A nanobody against a possible restriction system protein

A tryptophan on one of the target's strands marks this site, with a phenylalanine nearby and charged residues around them. The target is a possible restriction system protein from Pararhodospirillum photometricum. All structures and outcomes here come from computation, not measurement.

Target: MPVDEAETRKRLMKMDPYAFEAHVVSFFEAEGVRAWVTKKSNDMGVDGFVDGPDGLIVIQCKRYALDNLVGAPEVQQFKGVIEENEALKGYIVTTSYFSTPAQASAAKSDRVVLVDGDELIRWHREERVTR

Starting nanobody: DVQLQASGGGSVQAGGSLRLSCVASQNIDDFQWMGWYRQVPGSQRERVALIPDDGTSSAGSVEGRFTISRDNAKNSIYLQMNNLKPEDSAVYYCRAKLSTLYWGQGTQVTVSS

Residues are numbered sequentially along each chain, not by an antibody convention. The starting binder, our first lead, lays Q32 and W33 against the target's F49, with W33 also covering the target's W36. Binder D29, R47 and R95 form salt bridges with target K39, D51 and E86, respectively.

Step 1. Q32D changes a CDR1 glutamine that rests on target M44 and F49. Predicted affinity is maintained, and the change is not kept. D32 retains F49 and adds hydrogen bonds to target W36, K39 and N42, but binder D53 trades two hydrogen bonds for a salt bridge to K39. Gains and losses may cancel.

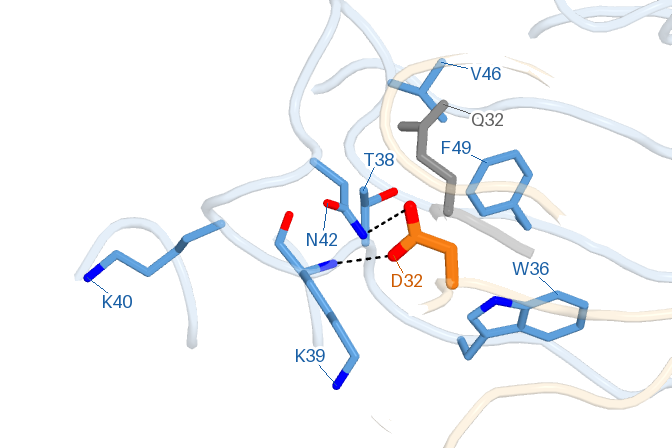
Q32D near target T38, K39 and F49, with the old side chain gray, the new one orange and target residues blue. The close-ups each come from a single predicted structure, whose polar contacts are dashed; the text goes by what most predictions agree on, which may be fewer bonds.

Step 2. Q32D returns with S99R, at a CDR3 serine that grazes target M44 and E84. The pair is predicted to enhance affinity and becomes the current lead. D32 lies against target T38 and F49 and hydrogen-bonds to the K39 backbone. Since Q32D alone is neutral, S99R appears to make the difference. R99 only brushes target M44, so contacts do not explain the gain, though positive charge may suit this acidic region.

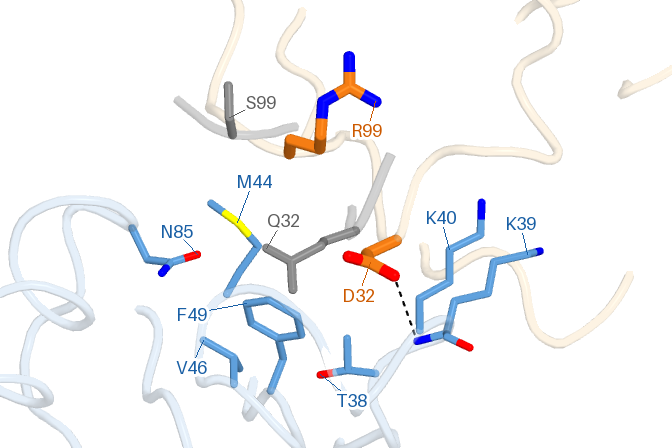
Q32D and S99R with target T38, K39, M44 and F49.

Step 3. D32N, D54E, A59V and L101F come together. Binder D32 touches target T38, K39 and F49; D54 and A59 skim target W36 and R34; L101 rests on target N85 and E86. The modelled complex seems more loosely bound, and the lead stands. N32 loses T38, E54 grazes K39, V59 meets R34, and F101 shifts from E86 to E84. Losing negative charge near target K39 could matter, but no change is isolated.

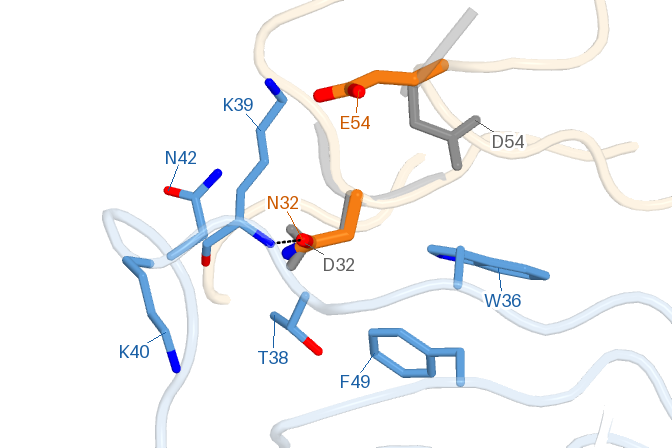
D32N and D54E near target W36, T38, K39 and F49.

Step 4. D29L and D32I replace two CDR1 aspartates, both hydrogen-bonded to target K39. The binder is predicted to grip far more loosely than the current lead, and both are dropped. No reliable bound arrangement emerges. Two greasy side chains plausibly suit this polar edge poorly, though either could be responsible.

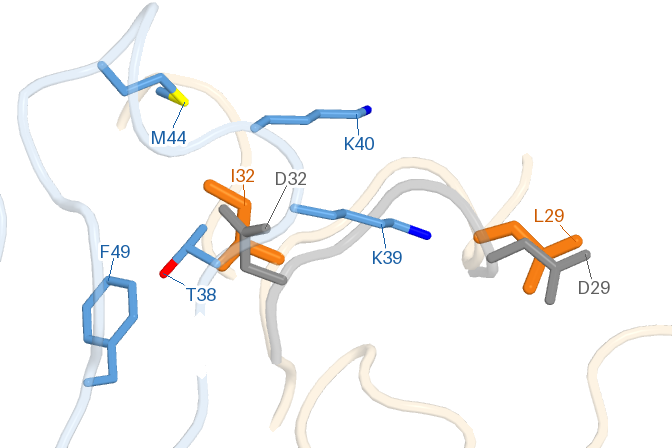
D32I and D29L near target T38, K39, K40 and F49.

Step 5. D29G removes the side chain from a residue whose backbone bonds to target K39. It is expected to leave affinity intact and is not adopted. Glycine makes the same bond, suggesting that this aspartate is dispensable in the current lead.

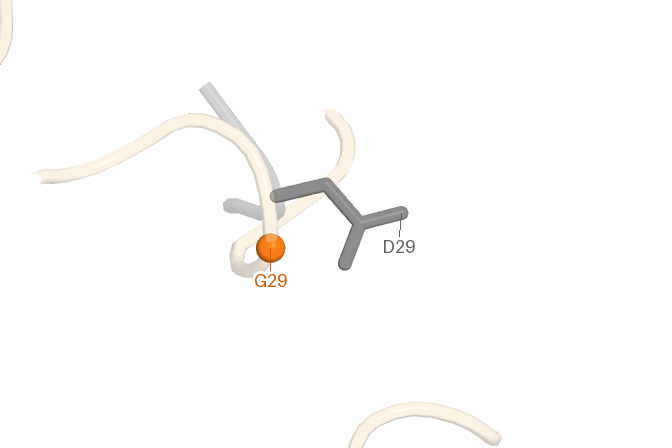
D29G, with no target residue close enough to be drawn.

Step 6. D32Y, D53Y, R95N and K97Q remove four charges. Binder D32 and D53 engage target K39, R95 pairs with target E86, and K97 lies on target F49. The complex is likely far looser than with the current lead, which stays. The model finds no convincing placement. Removing two salt bridges while adding two bulky rings is a reasonable explanation, without singling out any change.

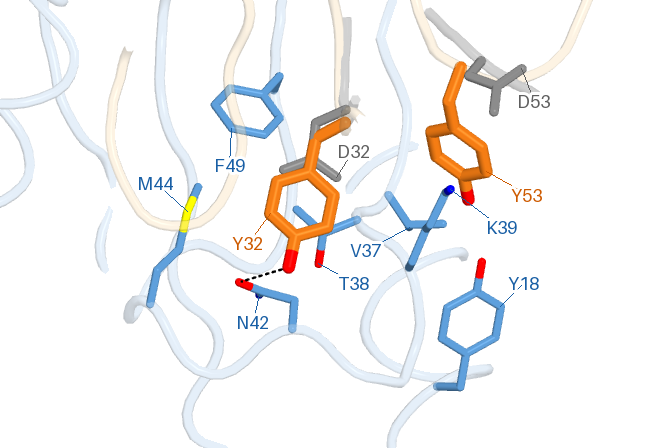
D32Y and D53Y near target T38, K39, N42 and F49.

Step 7. K97R changes the CDR3 lysine lying on target F49. Predicted affinity increases, making this the current lead. R97 keeps F49 and adds a hydrogen bond to target N85. Its longer reach and flat, hydrogen-donating tip probably let it serve both partners.

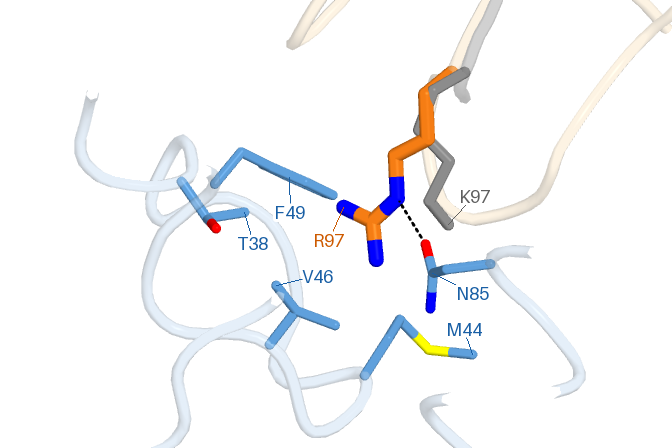
K97R with target M44, F49 and N85.

Step 8. S58Y changes a CDR2 serine with no consistent target contact. The substitution is predicted to enhance affinity and is carried forward. Y58 has no consistent contact either, but binder D54 and S57 now engage target R34, and binder R47 settles against target D51. The benefit may be indirect, through repositioning of the loop.

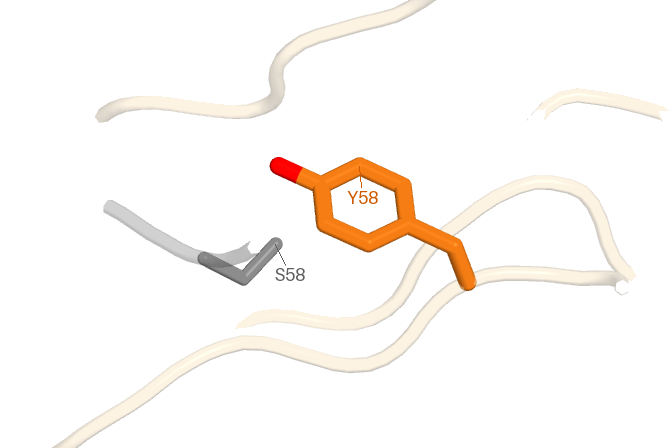
S58Y, with the old binder laid onto the new pose and no target residue close enough to be drawn.

Step 9. W33F shrinks the CDR1 ring covering target W36, F49 and L56. The modelled complex seems just as tightly bound, so the lead is unchanged. F33 keeps W36 and F49 but loses L56, while binder R95 gains a bond to the target's N85 backbone. A single ring appears sufficient for this hydrophobic patch.

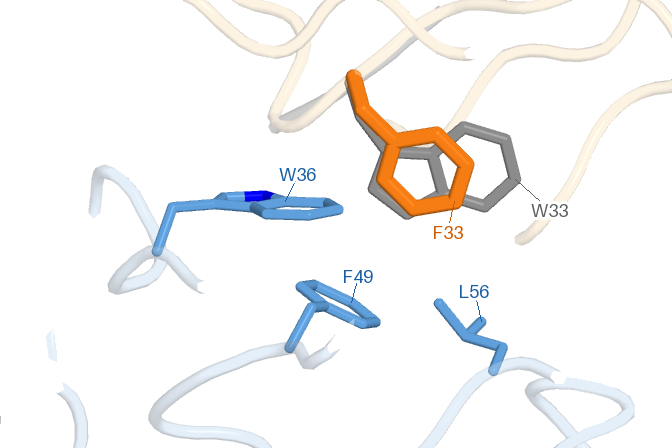
W33F with target W36, F49 and L56.

Step 10. D29S, W33F, T56S and L101M are combined. Binder D29 bonds to target K39, W33 covers the hydrophobic patch, T56 grazes target R34, and L101 rests on target N85 and E86. The binder is predicted to grip more tightly, and all four enter the current lead. S29 keeps the backbone bond, F33 reaches all three patch residues, and S56 still grazes R34. M101 touches only N85, perhaps making room for a new hydrogen bond from binder W103 to E86. Credit cannot go to one change.

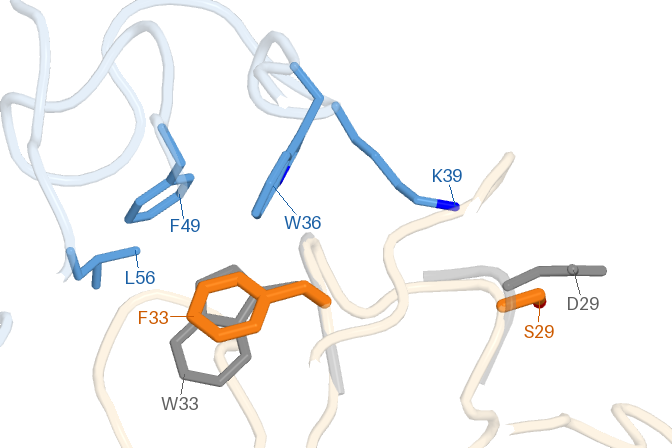
W33F and D29S with target W36, K39, F49 and L56.

Step 11. F31W changes a CDR1 residue that skims target K39, and D54F a CDR2 residue whose backbone bonds to target R34. The pair is expected to lower affinity sharply and is discarded. W31 remains marginal, F54 loses the bond, and binder R70 comes close to the similarly charged K39. The larger rings may distort the loops, or the lost acid may matter near these basic residues.

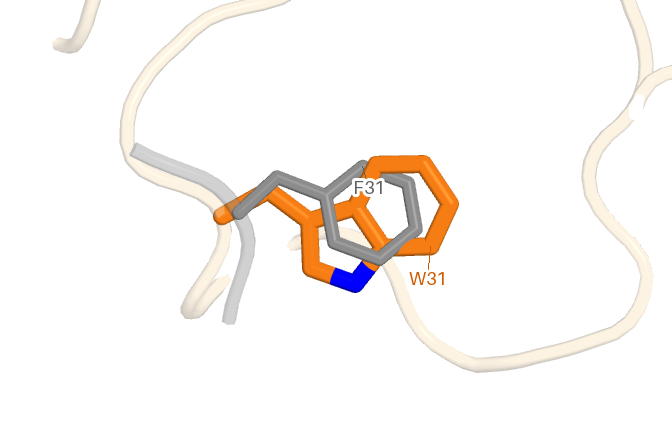
F31W, with no target residue close enough to be drawn.

Step 12. R99G and M101L alter CDR3, where R99 brushes target D43 and M44 and M101 rests on target N85. The complex is likely looser, and the current lead holds. G99 stays peripheral, L101 regains contact with target E86, and binder W103 loses its bond there. That fits competition for space beside E86, but glycine's flexibility or the lost charge could also contribute.

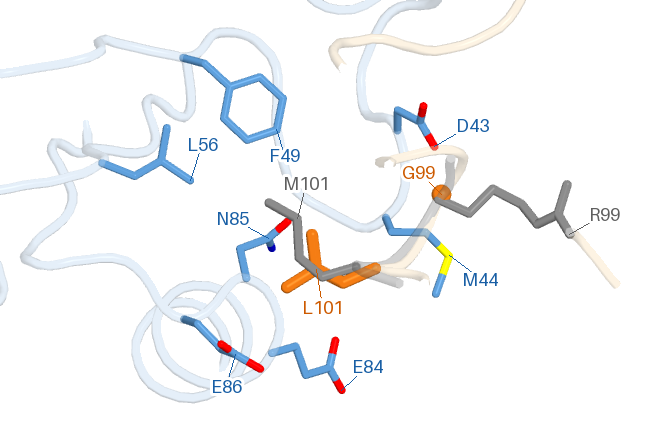
M101L and R99G with target D43, M44, N85 and E86.

Step 13. R97Y replaces an arginine that now pairs with target D43, bonds to its backbone and to N85, and lies on F49. Predicted affinity decreases, so arginine stays. Y97 keeps F49 and finds target N42 and M44, but loses D43 and N85. Binder R95 and W103 also release target E86, which binder R45 picks up. A ring apparently cannot replace arginine's charge and hydrogen bonds.

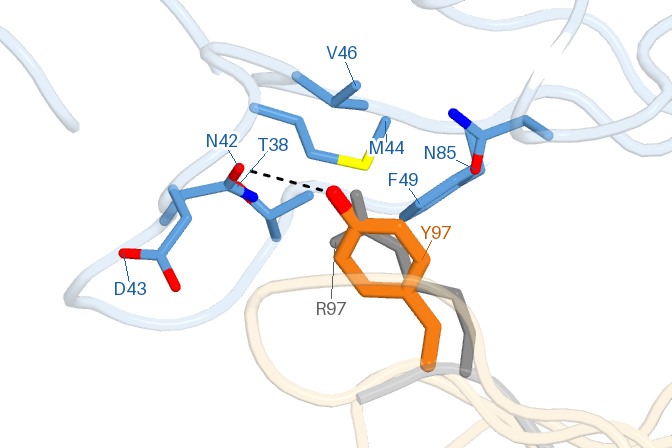
R97Y with target N42, D43, M44, F49 and N85.

Step 14. S29F, S56A, R97Y and T100R come together. Binder S29 bonds to target K39, S56 and T100 graze target R34 and E84, and R97 links target D43, F49 and N85. The set is predicted to reduce affinity and is not kept. F29 preserves the backbone bond, A56 stays marginal, R100 meets target M44, and Y97 retains only F49. R97Y, unfavorable alone, may account for the loss, and the others do not rescue it.

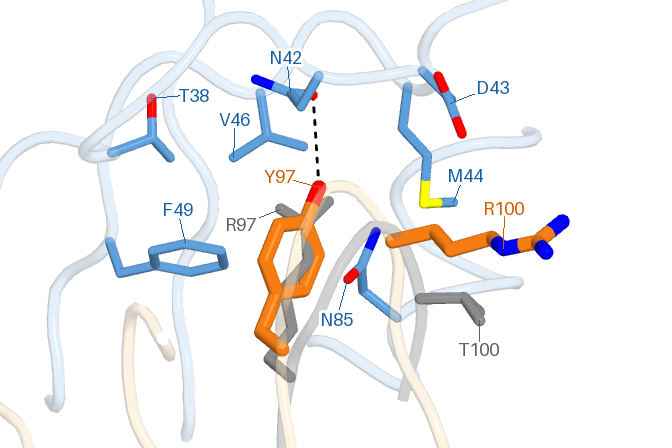
R97Y and T100R with target D43, M44, F49 and N85.

Step 15. L50V shortens a CDR2 leucine resting on target D51. The modelled complex seems just as tightly bound, and leucine stays. V50 keeps D51 and adds target W36, possibly offsetting the loss of binder R47's bond to the target's G52 backbone.

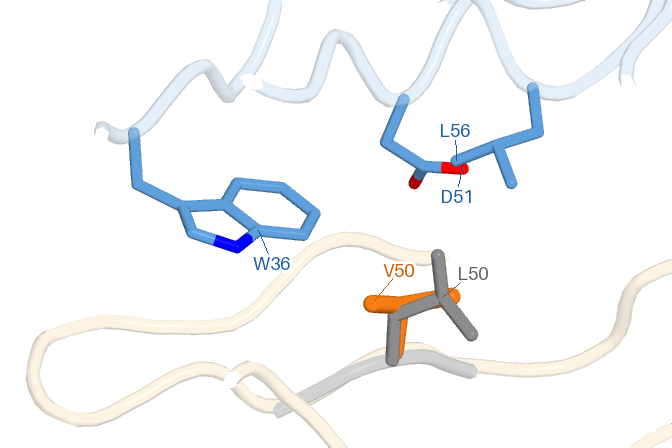
L50V with target W36, D51 and L56.

The best design is the lead from step 10, carrying D29S, Q32D, W33F, T56S, S58Y, K97R, S99R and L101M. It is predicted to bind far better than the start, with a confidently modelled interface.

Final nanobody: DVQLQASGGGSVQAGGSLRLSCVASQNISDFDFMGWYRQVPGSQRERVALIPDDGSSYAGSVEGRFTISRDNAKNSIYLQMNNLKPEDSAVYYCRARLRTMYWGQGTQVTVSS

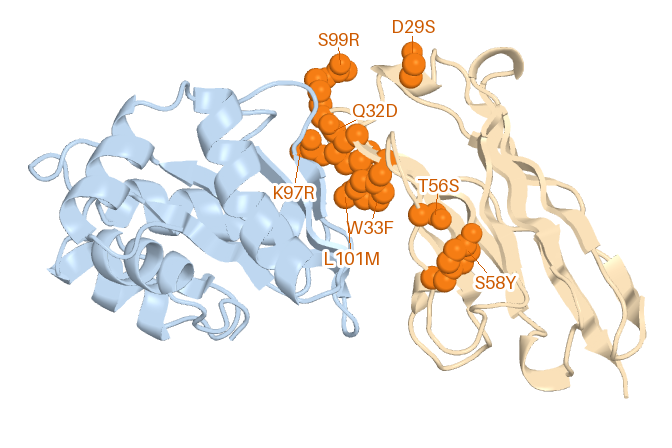
The final complex, target pale blue and binder pale orange, with side chains that differ from the start as orange spheres.

The predictions favor an aromatic center with matched charges around it. Binder position 33, as phenylalanine or tryptophan, covers target W36 and F49. Arginine at binder 97 has the clearest support, spanning target D43, F49 and N85. The best design also pairs binder R47, D53 and R95 with target D51, K39 and E86, although these pairs are not tested singly. Binder 29 contributes through its backbone and can be small, while 50 accepts leucine or valine. Tyrosine at binder 58 and probably arginine at 99 help with little direct contact, and M101 with W103 appears to suit the N85–E86 edge. The predictions disfavor tyrosine at binder 97 and, on evidence from combined changes only, replacing the aspartates at binder 32, 53 and 54 with bulky or greasy side chains.